The starting design is a 70-residue minibinder that lays its third strand alongside a strand of its target, a DUF4286 domain-containing protein from Flavobacteriales. Its other strands face a target helix, and its own helices cover hydrophobic side chains on the target's sheet. All structures and effects on binding here are predictions, not measurements.

Target: MIIYNTTFFVDAAVEEEWLEWFQNEQITNYLEKKHFSEGRFAKVTSHEQDGTVSYAMQLFCENQEKLMQFRKDILPYLQTESLKKFGTKVLSFETEMLHIKDFGSN

Starting design: GKEEEAEIEISRVEGYTKVEITVGGNRVTIFYDDKKDLKRFKKIVERMKENLSPATFKQIIEALEELINQ

Modelled complex:
Amino acid sequence: MIIYNTTFFVDAAVEEEWLEWFQNEQITNYLEKKHFSEGRFAKVTSHEQDGTVSYAMQLFCENQEKLMQFRKDILPYLQTESLKKFGTKVLSFETEMLHIKDFGSN
Amino acid sequence: GKEEEAEIEISRVEGYTKVEITVGGNRVTIFYDDKKDLKRFKKIVERMKENLSPATFKQIIEALEELINQ
């Protein structure tokens, strides 16, 4: 199981518009072809800097082959749609992590 | 693991220059129109230093500096 993490750095001037668009349109496009089984989306409050806010999305992918197909077939389209609407006011940083274990307080 | 050298891919998308820097399982995708965008991205990456290995951080920063100095 791979955790595909994307951190979005968003110009605060477009935050409201971006967040509405992302939740209503882009998240659906990330999940539509079923490369990911689960996702979490959250605001990163510890990295607010002069005019920039941050959001993280973690998507769970079964294996590297499925993730590579997503990156090849789907991700370029998603990035292009973001560029068309927001240009360089939104950038992303991707990290792959190997999931080891879930755990809780129970 | 000692693997990774940075892989850098450059292309044009919607009037922007797209740079993908891959180091192991980390990928930085940068879109810029001019060098001001690149300098802004560099500052953002510098704030992520604690989230990256020193080698990965160095390779990403060097790639950005090279693009800025072209």

What happens with tyrosine in place of both Val13 and Lys18? The binder's valine rests against target Leu83, and its lysine hydrogen-bonds to Gln79 on the same helix. This first round ranks worse than the start. Tyr13 adds contact with target Thr80, but Tyr18 only grazes Gln79, and binder Glu14 loses its hold on the helix. Either loss could be responsible.

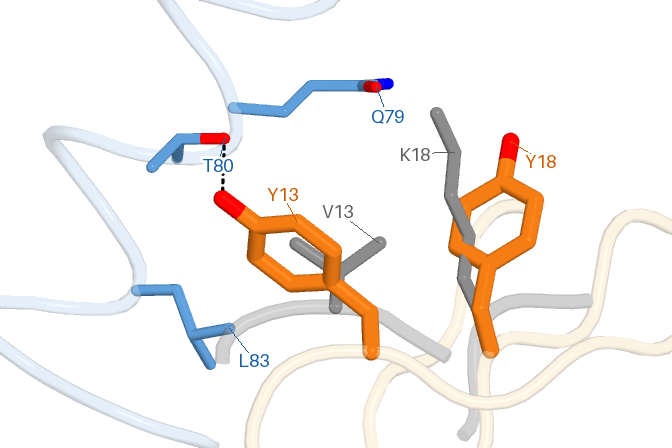
Tyrosines in place of Val13 and Lys18 near target Gln79, Thr80 and Leu83, with old side chains gray, new ones orange and target residues blue. These views use one predicted model apiece and draw its polar contacts as dashes; the text follows the consensus of the predictions, so the two can differ.

How about threonine in place of Asp33 and phenylalanine in place of Arg47? The aspartate brushes target Thr88, while the arginine hydrogen-bonds to target Gln49. The ranking hardly moves. Thr33 makes no lasting contact and Phe47 settles against target His47, perhaps trading one modest interaction for another.

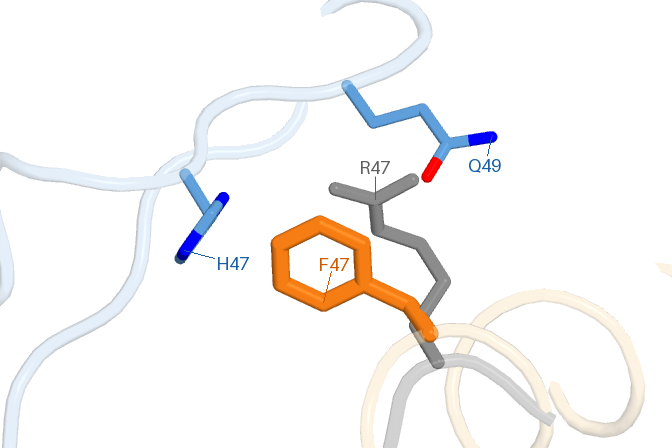
Phenylalanine in place of Arg47, with target His47 and Gln49.

What does arginine in place of Val13 do, alongside tyrosine in place of Phe41? The old residues lean on target Leu83 and Leu91, respectively. The design ranks about level. Tyr41 keeps the Leu91 contact, and Arg13 exchanges hydrophobic packing for hydrogen bonds to target Thr80 and the Pro76 backbone, apparently an even swap.

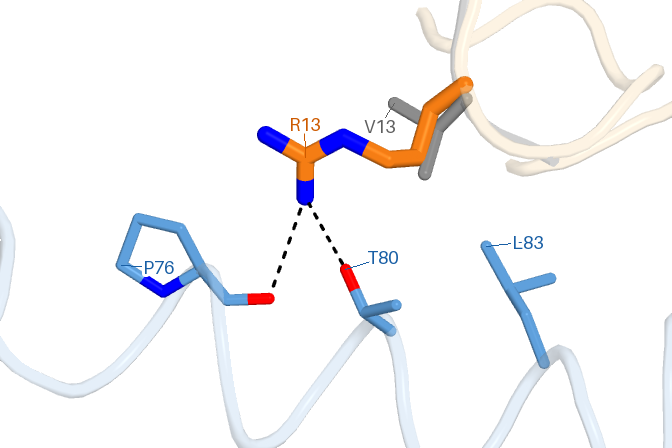
Arginine in place of Val13, with target Pro76, Thr80 and Leu83.

And threonine in place of Arg47, with alanine in place of Glu62? The arginine bonds to target Gln49; the glutamate, on the binder's second helix, has no steady partner. Again the ranking holds. Thr47 scarcely reaches Gln49 and Ala62 stays clear of the target, suggesting the arginine's bond is dispensable.

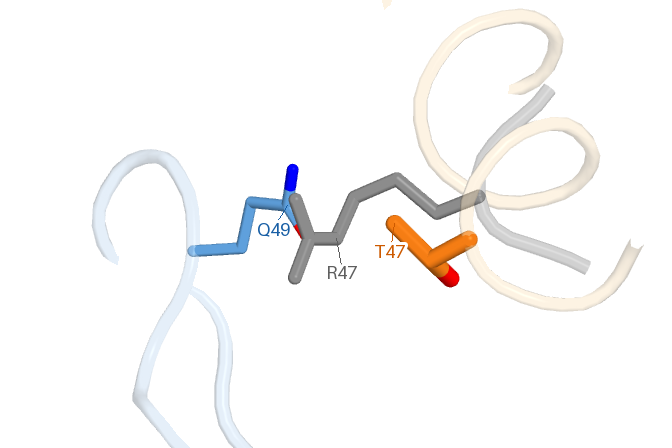
Threonine in place of Arg47, with target Gln49.

What comes of lysine in place of Gly25? This binder loop residue makes a backbone hydrogen bond with target Glu96. The mutation ranks better, and the design becomes the running best. Lys25 keeps that bond while its side chain lies along Glu96 and forms a salt bridge. Binder Thr29 also gains a backbone bond to target Ser92, so the charge pair may help secure the paired strands.

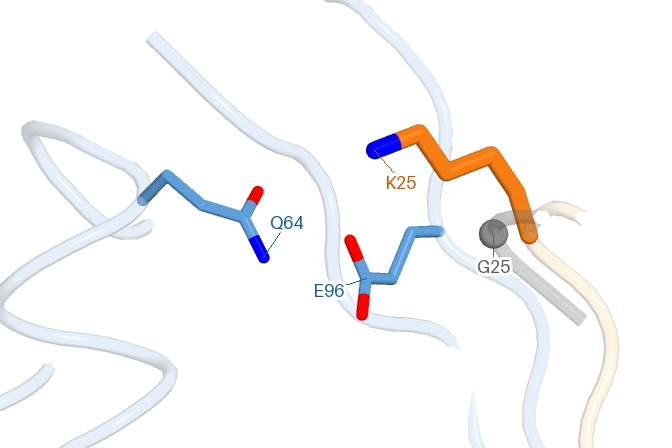
Lysine in place of Gly25, with target Gln64 and Glu96.

With Lys25 aboard, how do tyrosine in place of Phe41 and threonine in place of Arg47 fare? The phenylalanine contacts target Leu91, and the arginine bonds to the backbone of target Gln49. The pair ranks better and is carried forward. Tyr41 retains Leu91 and adds a hydrogen bond to the target's Thr88 backbone, while Thr47 sits lightly by target Phe9 and Gln49. The new bond may help, but both mutations appeared earlier in level rounds, and neither can take sole credit.

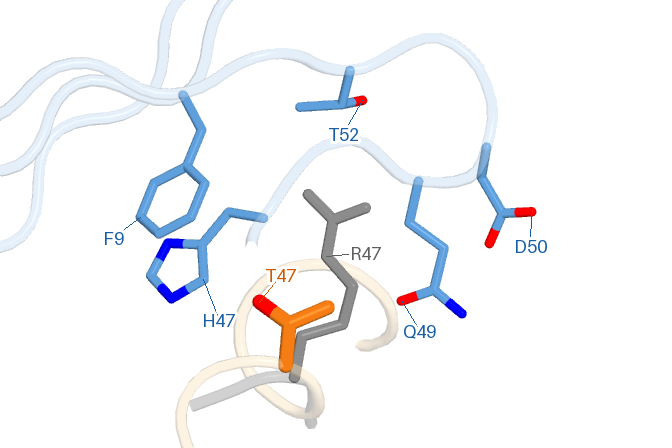
Threonine in place of Arg47, with target Phe9, His47, Gln49, Asp50 and Thr52.

What about aspartate in place of Glu14 and glutamine in place of Asn51? The glutamate lies across target Thr80, Leu83 and Lys84, and the asparagine skims target His47. This ranks much like the running best. The shorter Asp14 loosens its contacts and Gln51 remains marginal, so close packing at position 14 seems optional.

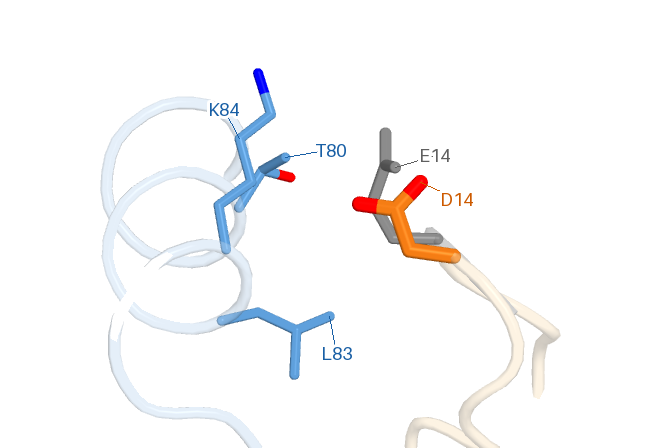
Aspartate in place of Glu14, with target Thr80, Leu83 and Lys84.

What follows from tryptophan in place of Tyr16? The tyrosine, on the binder's second strand, nestles against target Leu83 and Thr88. The design ranks worse. Trp16 touches the same residues, so the contacts don't explain the drop; its bulk or the missing hydroxyl might.

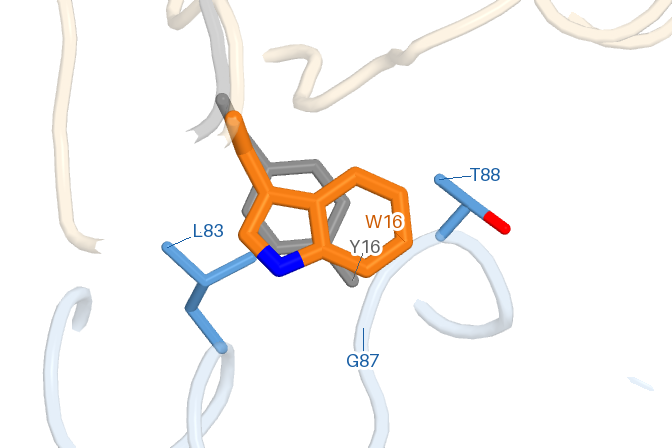
Tryptophan in place of Tyr16, with target Leu83, Gly87 and Thr88.

How does alanine in place of Tyr32 do? This third-strand residue has only glancing contact with target Thr88. It ranks worse than the running best. Ala32 is similarly peripheral, and binder Tyr16 even regains an earlier contact with target Gly87. The interface offers no clear reason, though the ring may support the binder's own fold.

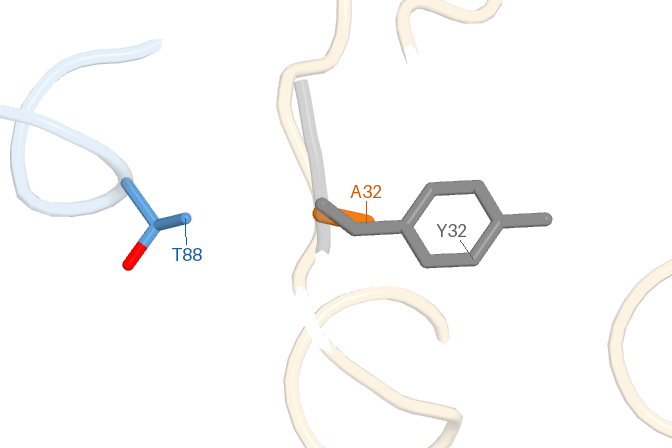
Alanine in place of Tyr32, with target Thr88.

What if we put phenylalanine in place of Glu14 and glutamine in place of Thr29? Glu14 spans target Thr80, Leu83 and Lys84, and Thr29 pairs through its backbone with target Ser92. The result ranks far worse. Phe14 retains only Lys84, and Gln29 bonds to target Gln79 instead of Ser92. Binder Lys25 loses its backbone bond to Glu96, and binder Asn26 lets go of target Phe93 and Thr95. The strand pairing appears to fray, though either mutation could be the cause.

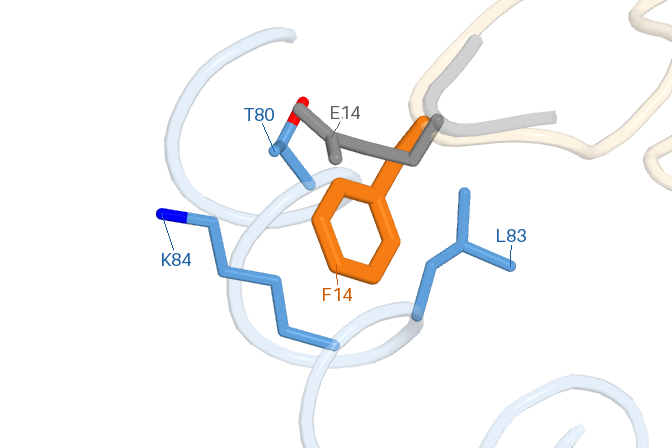
Phenylalanine in place of Glu14, with target Thr80, Leu83 and Lys84.

Where does glutamate in place of Lys18 lead? The lysine donates a hydrogen bond to target Gln79. This reversal of charge ranks worse. Glu18 makes only faint contact, and since the earlier tyrosine lost the same bond, a long, flexible donor probably suits this spot.

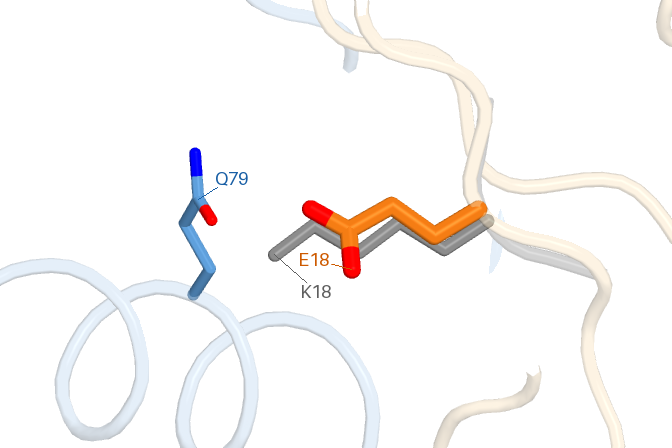
Glutamate in place of Lys18, with target Gln79.

And tyrosine in place of Asp37? The aspartate, on the binder's first helix, touches and hydrogen-bonds to target Thr88. The ranking is essentially unchanged. Tyr37 hardly meets Thr88, and binder Arg40 leaves that residue's backbone for a salt bridge with target Asp11 and a hydrogen bond to Thr52, which may compensate.

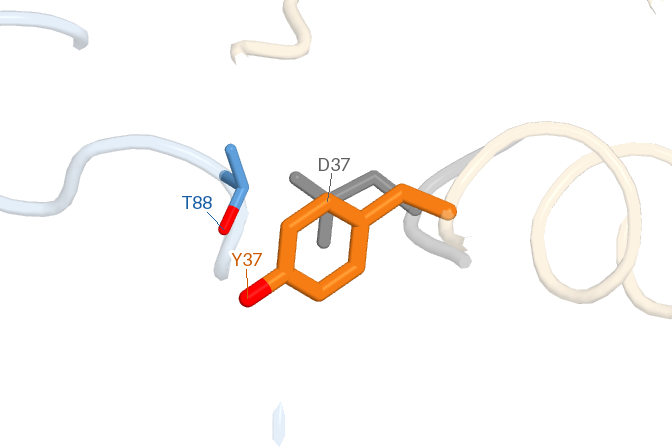
Tyrosine in place of Asp37, with target Thr88.

What do serine in place of Thr29 and threonine in place of Tyr41 bring? Thr29 pairs with target Ser92, while Tyr41 covers target Leu91 and bonds to the Thr88 backbone. Together they rank far worse. Ser29 bonds to target Glu94 but loses the Ser92 pairing, and short Thr41 nearly loses Leu91. Serine favors strands less than threonine does, so weaker pairing and poorer coverage are both plausible causes.

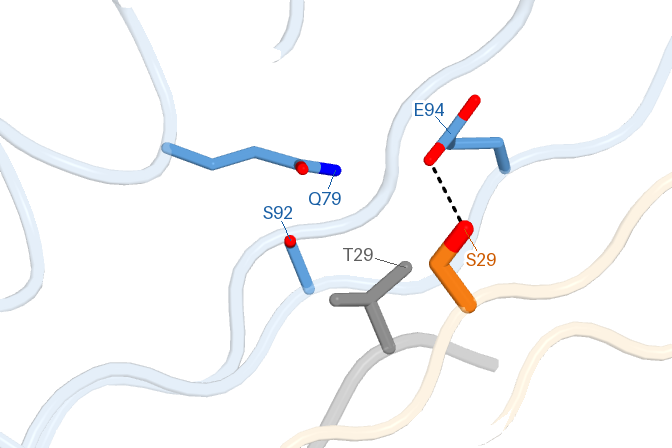
Serine in place of Thr29, with target Gln79, Ser92 and Glu94.

How about leucine in place of Val28 and glutamate in place of Tyr41? The valine sits against target Phe93, and the tyrosine engages Leu91 and Thr88. This design ranks better and takes over as the running best. Leu28 stays on Phe93, and Glu41 still reaches Leu91, though the tyrosine's hydrogen bond is gone. Binder Ile44 now meets Leu91 too, and Arg40 adds a bond to Thr88. Snugger packing may explain the gain, but the mutations' shares cannot be separated.

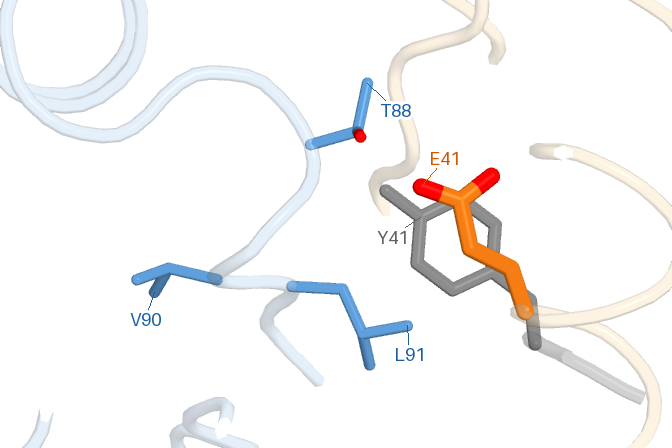
Glutamate in place of Tyr41, with target Thr88, Val90 and Leu91.

What happens with histidine in place of Tyr16? The tyrosine still spans target Leu83 and Thr88. The mutation ranks worse. His16 holds only Leu83; with tryptophan also falling short, the site seems to prefer tyrosine's particular size and shape.

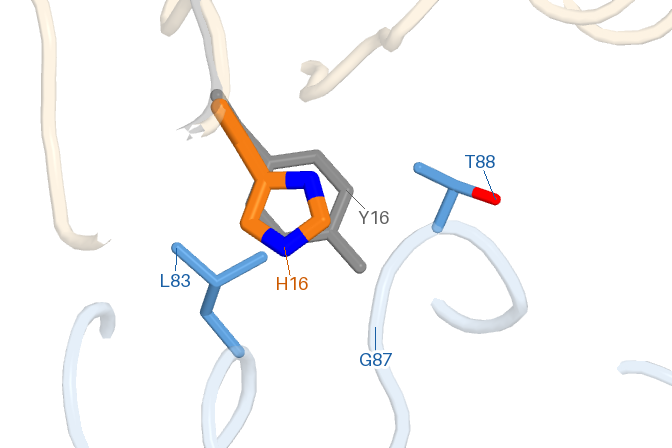
Histidine in place of Tyr16, with target Leu83, Gly87 and Thr88.

What about glycine in place of Ile30 and lysine in place of Arg40? The isoleucine presses against target Leu91, and the arginine hydrogen-bonds to target Thr88. The pair ranks far worse. Gly30 all but abandons Leu91, Lys40 turns to a salt bridge with target Asp11, and binder Lys25 loses its backbone bond to Glu96. Arg40 made a similar move earlier without penalty, which hints that the glycine loosens the strand, but neither mutation is tested alone.

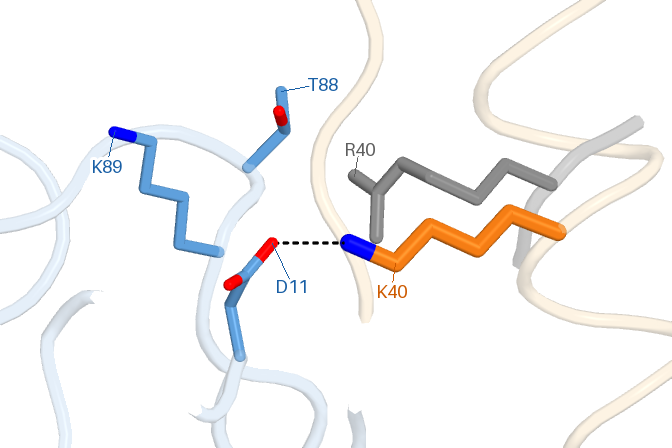
Lysine in place of Arg40, with target Asp11, Thr88 and Lys89.

The best design overall carries Lys25, Leu28, Glu41 and Thr47. It ranks far better than the start, and its predicted interface is confident.

Final design: GKEEEAEIEISRVEGYTKVEITVGKNRLTIFYDDKKDLKREKKIVETMKENLSPATFKQIIEALEELINQ

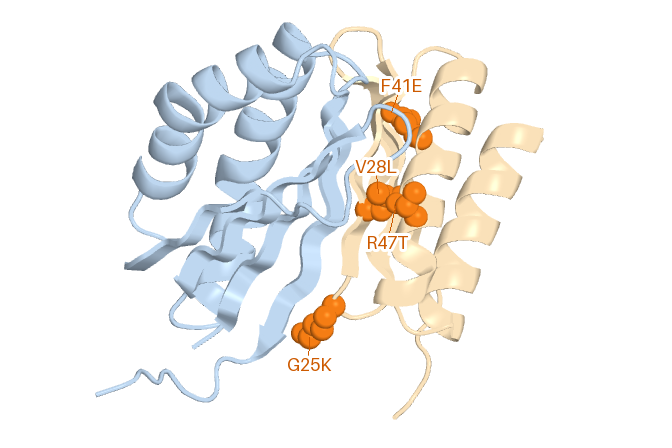
The final complex, target pale blue and binder pale orange, with side chains that differ from the start as orange spheres.

For this target, the predictions favor a binder strand paired with target Ser92, Glu94 and Glu96, with lysine at binder position 25 meeting Glu96's charge. They favor hydrophobic cover for target Phe9, Leu91 and Phe93, supplied by binder Leu28, Ile30, Ile44, Met48, Leu52 and Ile60, plus a side chain at 41 long enough to reach Leu91. On the target's helix, they prefer binder Tyr16 against Leu83 and Lys18 bonding to Gln79. Binder positions 37 and 47 appear more forgiving. The changes to avoid are tryptophan or histidine at 16, glutamate at 18 and alanine at 32. Replacing Thr29 or Ile30 also looks risky: although tested only alongside other mutations, each such change comes with lost strand pairing and a large drop in predicted binding.